Client: Which surface does this minibinder cover on its target, a TfoX/Sxy family protein from Hyphomonadaceae?

Target: MTKQDNPFHTYVEDLFANLGRIRIRKMFGGAGVYSGEDMFALIDQDQIYVKSDDALKADLVDEGGQPFEWTNPNTGKTITMSYVSLPVNALDDRDEASGWARKALDVAVQARRAKVKSPRRTTF

Starting binder: QEEVDQFDLEIFLSRMEDAETEEERMELMREFRRFARNSRVSRRQRRLILIIYIELMEMLEEAAEEQ

Predicted structure:
């Protein structure tokens, strides 16, 4: 596995090929996955998480997806992002994976178009 | 390079909760990028750093410009 060209990013590009052109941008040991202006997925430690609203999250969790979250070991408080991992059965099935990714992209596009301003308050 | 202290990351989280203007959030993003670039990140903290960055991008709305 080469460090210069991340082979996992190549795998993700192939996995989501049915969406058309996507772009992966590195960020602090992970990466964001974009279609145009819209970040619809993220990569962390060779796991793929897709942007979700409540309905998509429920569908992904029903298929075994896990929310992207971090728990403070000192306080026990959990920070949960609106991203959920792809089900294992999608990881080697381009049609399944692209189906989930299309829904995630729709969530991202909707959020950009429908909101003039996002709520600036985030609970951590 | 200094190893990242979780306490320093938790200070960023607190400042993000307190930030109310785009200017404050832009300054936090600049400080965070500088901090993370100049620090050694343990595996335990990798996810938290990514969370902080993505949340700051989303707070700024324009983070999608991706210069």
């Amino acid at each position: 596995m080469t460090k210069q060209d991340n082979p996992f990013h190549t795998y993700v590009e192939d996995l989501f090929a049915n969406l058309g052109r996507i772009r992966i941008r590195k960020m602090f040991g992970g990466a964001g996955v974009y279609s145009g202006e819209d970040m619809f997925a993220l990569i962390d430690q060779d796991q793929i998480y897709v942007k979700s609203d409540d309905a998509l999250k429920a569908d992904l969790v029903d298929e075994g997806g896990q929310p992207f979250e971090w728990t403070n070991p000192n306080t026990g408080k959990t920070i949960t992002m609106s991203y959920v991992s792809l089900p294992v059965n999608a990881l080697d099935d381009r049609d399944e994976a692209s189906g989930w990714a299309r829904k995630a992209l729709d969530v991202a596009v909707q959020a950009r178009r429908a909101k003039v301003k996002s709520p600036r308050r985030t609970t951590f | 390079q200094e190893e990242v202290d979780q306490f320093d990351l938790e200070i960023f989280l607190s400042r993000m909760e307190d930030a109310e203007t785009e200017e404050e959030r832009m300054e936090l993003m600049r400080e965070f990028r500088r901090f993370a670039r100049n620090s050694r990140v343990s595996r335990r903290q990798r996810r938290l750093i990514l969370i902080i960055y993505i949340e700051l991008m989303e707070m700024l709305e324009e983070a999608a410009e991706e210069q």

Consultant: It lies across several strands and their neighbouring loops, a surface rich in methionine and aromatic side chains. The binder's third helix makes most of the contacts, flanked by the first and second. All structures and changes in binding here are computed, not measured.

Client: The first candidate changes binder Gln6 to Leu in helix 1 and Glu66 to Asp in the tail. How does it fare?

Consultant: It ranks higher and becomes the incumbent, the design that later mutations build on. Leu6 gives up a hydrogen bond to target Asn72 but still rests against Trp70 and Pro73, whose rings plausibly suit a nonpolar neighbour. Asp66 loses the glutamate's hold on target Arg25 and Tyr34. Neither mutation can be credited alone.

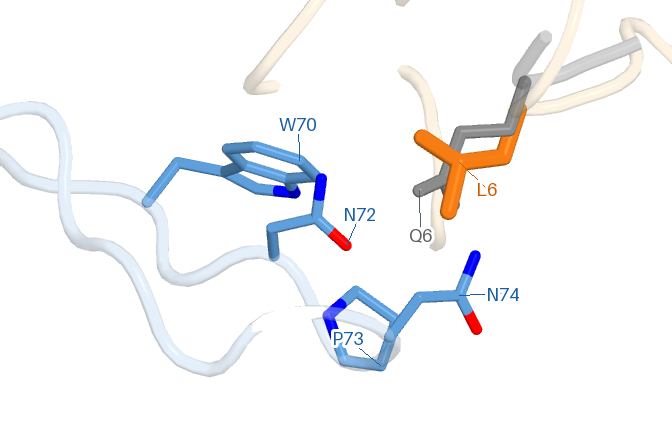
Gln6 to Leu, old side chain gray and new orange, beside target Trp70, Asn72 and Pro73 in blue. In every panel, a dashed line is a polar contact in that particular model; only those that persist from model to model count as bonds in the text.

Client: What about Ala36 to Lys in helix 2, with Leu50 to Val in helix 3?

Consultant: The predicted effect is negative. Position 36 still meets target Phe28. Leu50 reaches target Met27, Gly29, Gly30, Asp44 and Phe68, whereas valine keeps only Phe68, so it probably underfills the site.

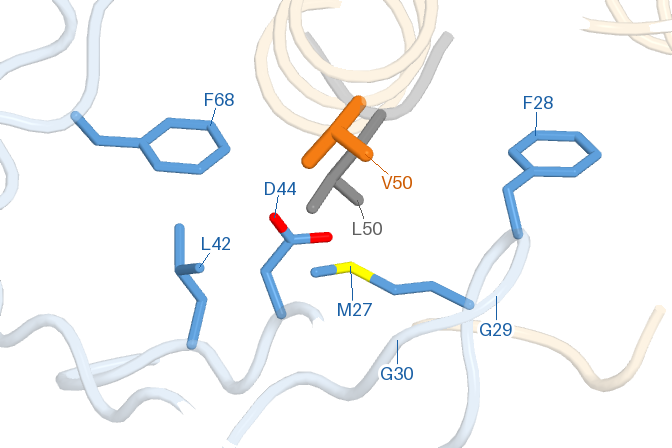
Leu50 to Val, with target Met27, Gly29, Gly30, Asp44 and Phe68.

Client: And Glu10 to Val in helix 1, with Arg43 to Ala in a loop?

Consultant: That ranks far lower. Valine cannot make Glu10's hydrogen bond to target Asn72, and the binder shifts. Arg43 only grazes target Gln45, so the lost bond seems the likelier cause.

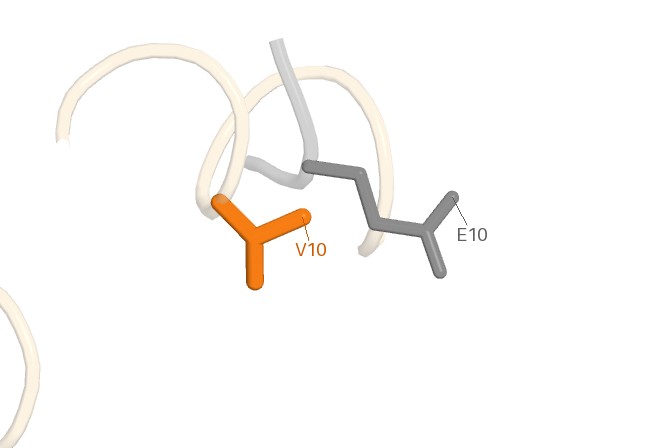
Glu10 to Val, with the old binder laid onto the new pose and no target residue near enough to draw.

Client: Suppose Glu10 to Gly comes with Arg46 to Gln in helix 3?

Consultant: The pair is predicted to bind much more weakly. The bond to target Asn72 disappears, and Gln46 trades arginine's contacts with target Gly29 and Gln45 for a faint touch on Phe28. The binder moves, and glycine may also loosen its helix.

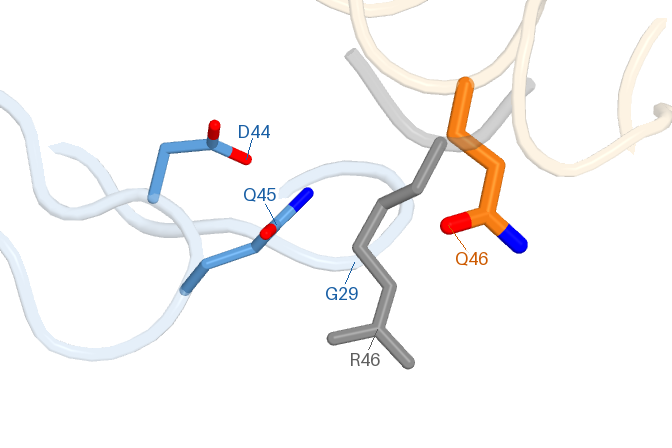
Arg46 to Gln, near target Gly29, Asp44 and Gln45.

Client: How about Leu48 to Met in helix 3, plus Asp66 to Thr?

Consultant: This candidate ranks lower. Both leucine and methionine lie against target Trp70, and neither residue at 66 has a lasting contact, so the contacts leave the drop unexplained.

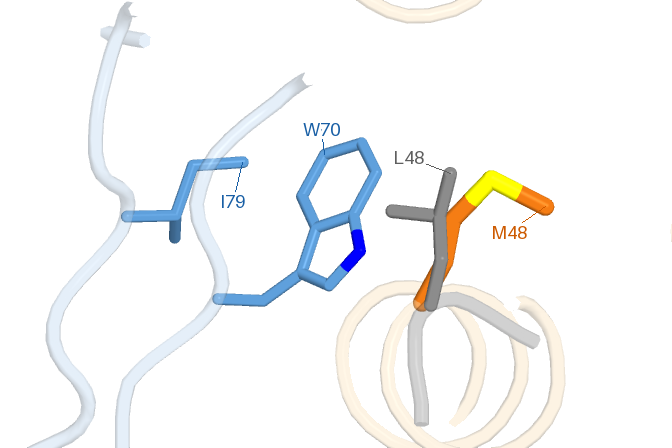
Leu48 to Met, beside target Trp70 and Ile79.

Client: What happens with Glu10 to Arg and Arg46 to Glu?

Consultant: The predicted effect is strongly negative. Arg10 leaves target Asn72 for Phe124, while Glu46 loses Gly29 and Gln45, and the binder is displaced. A negative charge near target Asp44 may add repulsion.

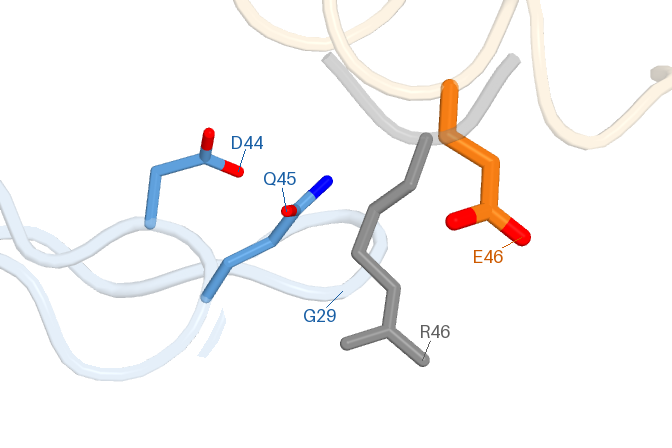
Arg46 to Glu, near target Gly29, Asp44 and Gln45.

Client: And Leu6 to Thr with Leu48 to Phe?

Consultant: Together they rank lower. Phe48 keeps target Trp70 and adds Ile79, but Thr6 lets go of Trp70 and Pro73. Threonine may be too short to cover those rings.

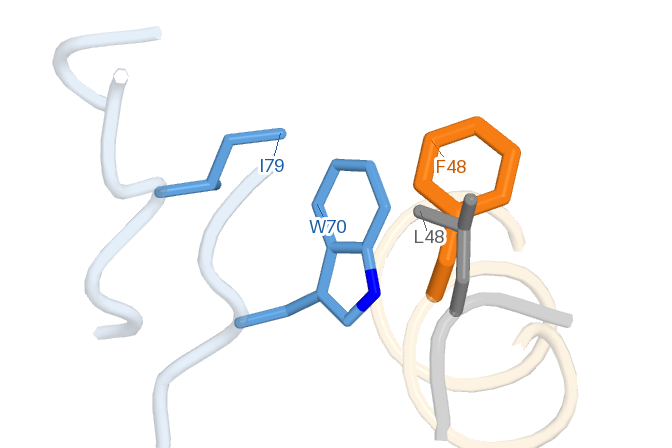
Leu48 to Phe, beside target Trp70 and Ile79.

Client: What of Glu10 to Tyr with Arg46 to Leu?

Consultant: It ranks far lower. No reliable binding arrangement emerges, so I cannot describe new contacts. Every candidate replacing Glu10 falls sharply, suggesting its bond to target Asn72 helps position the binder, though each carries a second mutation.

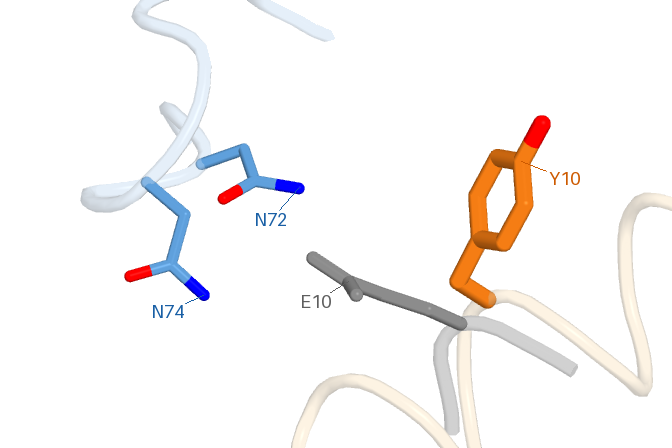
Glu10 to Tyr, laid onto the earlier pose beside target Asn72 and Asn74.

Client: How does Ala36 to Met do with Gln67 to Tyr at the tail's end?

Consultant: It is predicted to bind more tightly and takes over as the incumbent. Met36, like alanine, touches target Phe28, and a longer uncharged chain may cover that ring better. Position 67 has no stable contact before or after, so the source of the gain is uncertain.

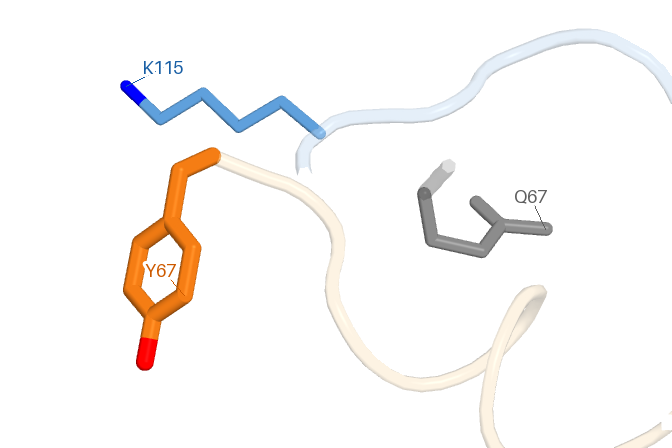
Gln67 to Tyr, with the old binder laid onto the new pose, near target Lys115.

Client: Then Glu17 to Asn in helix 1, with Tyr67 to Trp?

Consultant: The ranking is essentially unchanged, and the incumbent stays. Asn17 retains the packing and backbone hydrogen bond with target Phe124 but loses Thr123 and a salt bridge to Lys77. Trp67 reaches target Met27 and Phe28, perhaps compensating.

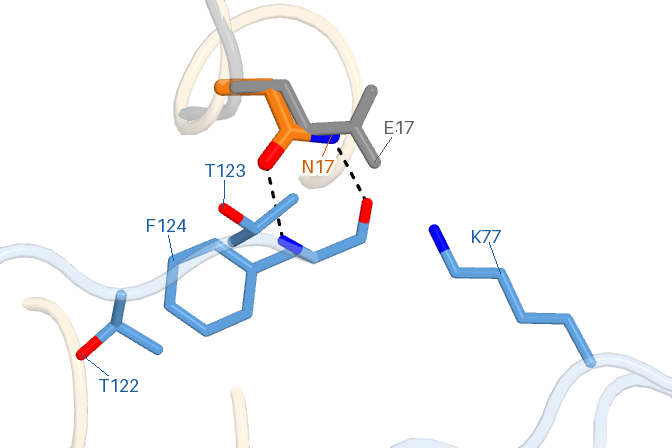
Glu17 to Asn, with target Lys77, Thr123 and Phe124.

Client: What about Glu22 to Arg in helix 2 and Glu55 to Leu in helix 3?

Consultant: The predicted effect is positive, making this the new incumbent. Position 22 stays clear of the target. Leu55 meets target Met81 and Phe124 just as glutamate does, but without placing a charge against those greasy side chains, which may explain the gain.

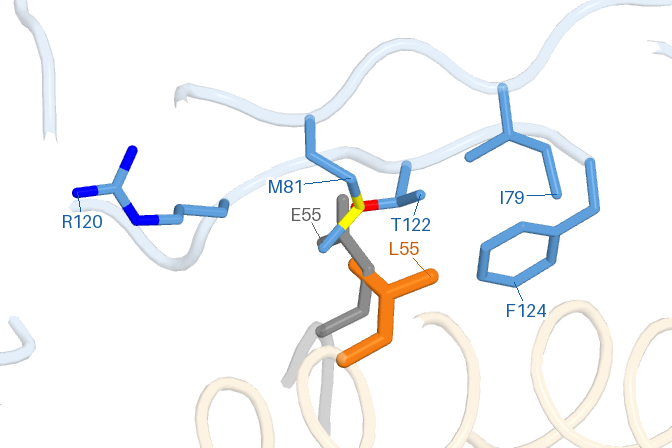
Glu55 to Leu, with target Ile79, Met81 and Phe124.

Client: And Leu6 to Phe with Met16 to Phe, both in helix 1?

Consultant: That candidate ranks far lower. Phe6 keeps target Trp70 and Pro73, but Phe16 loses methionine's contact with Phe124, and binder Leu13 comes off target Ile79. The rigid rings may keep this helix from settling.

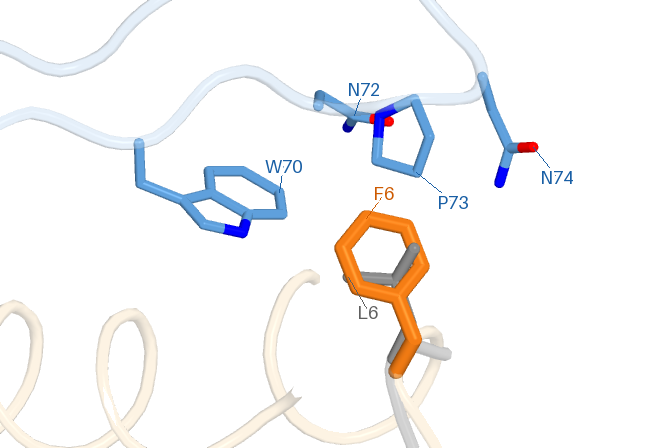
Leu6 to Phe, beside target Trp70, Asn72 and Pro73.

Client: What follows from Glu17 to Pro, with Tyr53 to Glu in helix 3?

Consultant: The predicted effect is about neutral, so neither is kept. Pro17 loses target Phe124. Glu53 preserves tyrosine's packing on target Met27 and Phe28 and adds a hydrogen bond to the Phe28 backbone, possibly offsetting that loss.

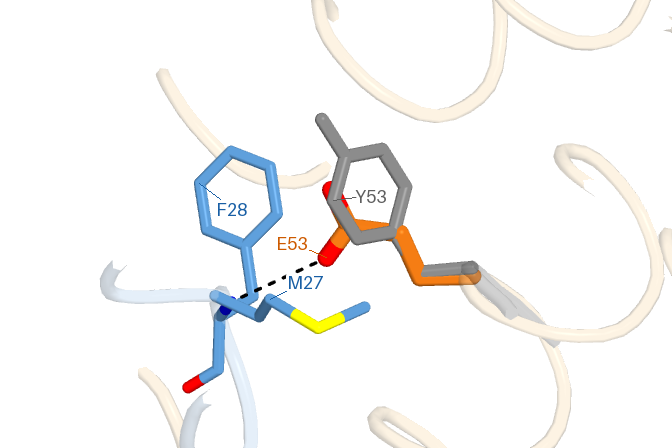
Tyr53 to Glu, beside target Met27 and Phe28.

Client: And Ile49 to Leu in helix 3, with Tyr53 to Gln?

Consultant: Binding is predicted to be weaker. Position 49 stays on target Phe28, and Gln53 makes the same contacts as Glu53, so that backbone bond guarantees no gain. Binder Arg33 loses target Phe28 and binder Leu50 loses target Asp44, hinting at poorer packing nearby.

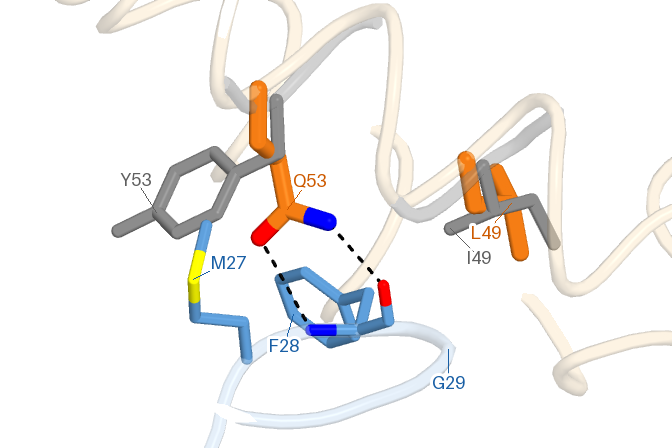
Tyr53 to Gln and Ile49 to Leu, with target Met27, Phe28 and Gly29.

Client: How about Leu50 to Ile with Leu55 to Gln?

Consultant: It ranks lower. Ile50 keeps target Gly29 and Asp44 and gains Phe68, but loses Met27 and Gly30. Polar Gln55 holds target Met81 without Phe124. Either loss of packing could be responsible.

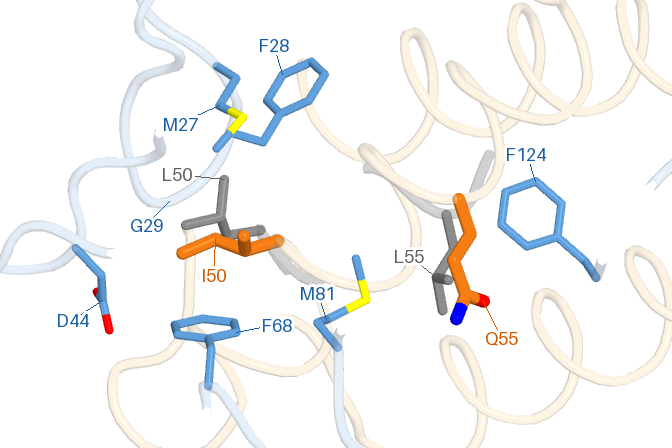
Leu50 to Ile and Leu55 to Gln, with target Met27, Gly29, Asp44, Met81 and Phe124.

Client: And Leu50 to Phe with Tyr53 to Phe?

Consultant: The predicted effect is strongly negative. Phe53 keeps target Met27 and Phe28, while Phe50 leaves Asp44 and extends to Ala31 and Leu42. The binder shifts, pulling its Leu6 and Glu10 off their partners. The ring at 50 is probably too bulky.

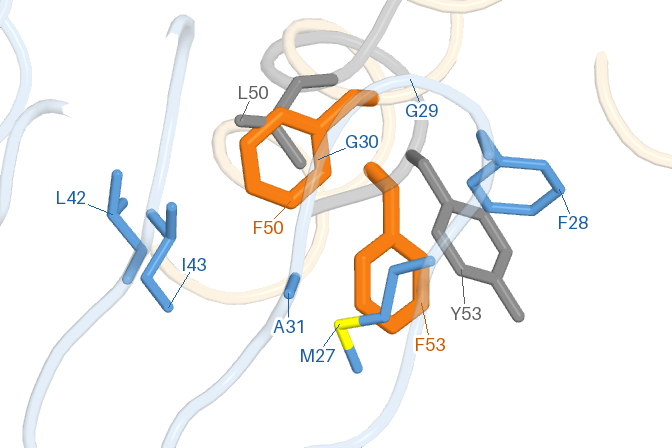
Leu50 to Phe and Tyr53 to Phe, with target Met27, Phe28, Gly30, Ala31 and Leu42.

Client: Which design comes out best overall?

Consultant: The incumbent carrying Leu6, Arg22, Met36, Leu55, Asp66 and Tyr67. It ranks far higher than the start, with a confidently predicted interface.

Its sequence: QEEVDLFDLEIFLSRMEDAETREERMELMREFRRFMRNSRVSRRQRRLILIIYILLMEMLEEAAEDY

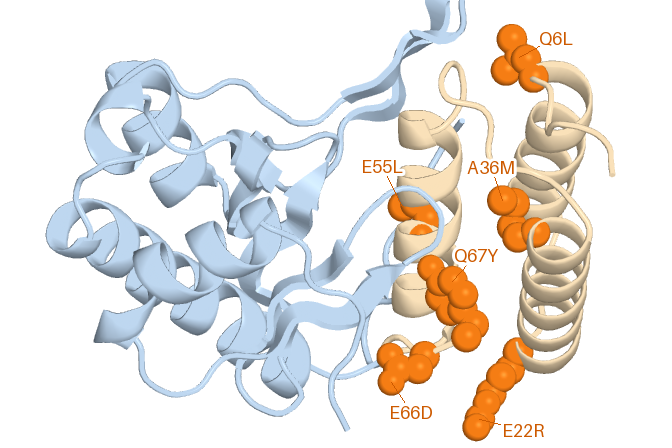
The final complex, target pale blue and binder pale orange, with side chains that differ from the start as orange spheres.

Client: So what does this target want from a binder?

Consultant: The predictions favor a largely nonpolar third helix: binder Leu50 against target Met27, Gly29 and Gly30, Leu48 on Trp70, and Leu55 on Met81 and Phe124. Around it, they favor binder Leu6 on target Trp70 and Pro73, Met16 on Phe124, and Met36 and Ile49 on Phe28.

Among polar residues, they favor keeping binder Glu10 for target Asn72, and probably Arg46, which is only ever replaced alongside it. Binder Arg47 and Glu58 form salt bridges with target Asp44 and Lys51 but go untested. Position 17 appears tolerant, and the tail's contacts vary too much to rely on.

Since all mutations come in pairs, these preferences are inferences. The predictions argue against replacing Glu10, putting a beta-branched or aromatic side chain at 50, making 55 polar, or placing phenylalanines at both 6 and 16.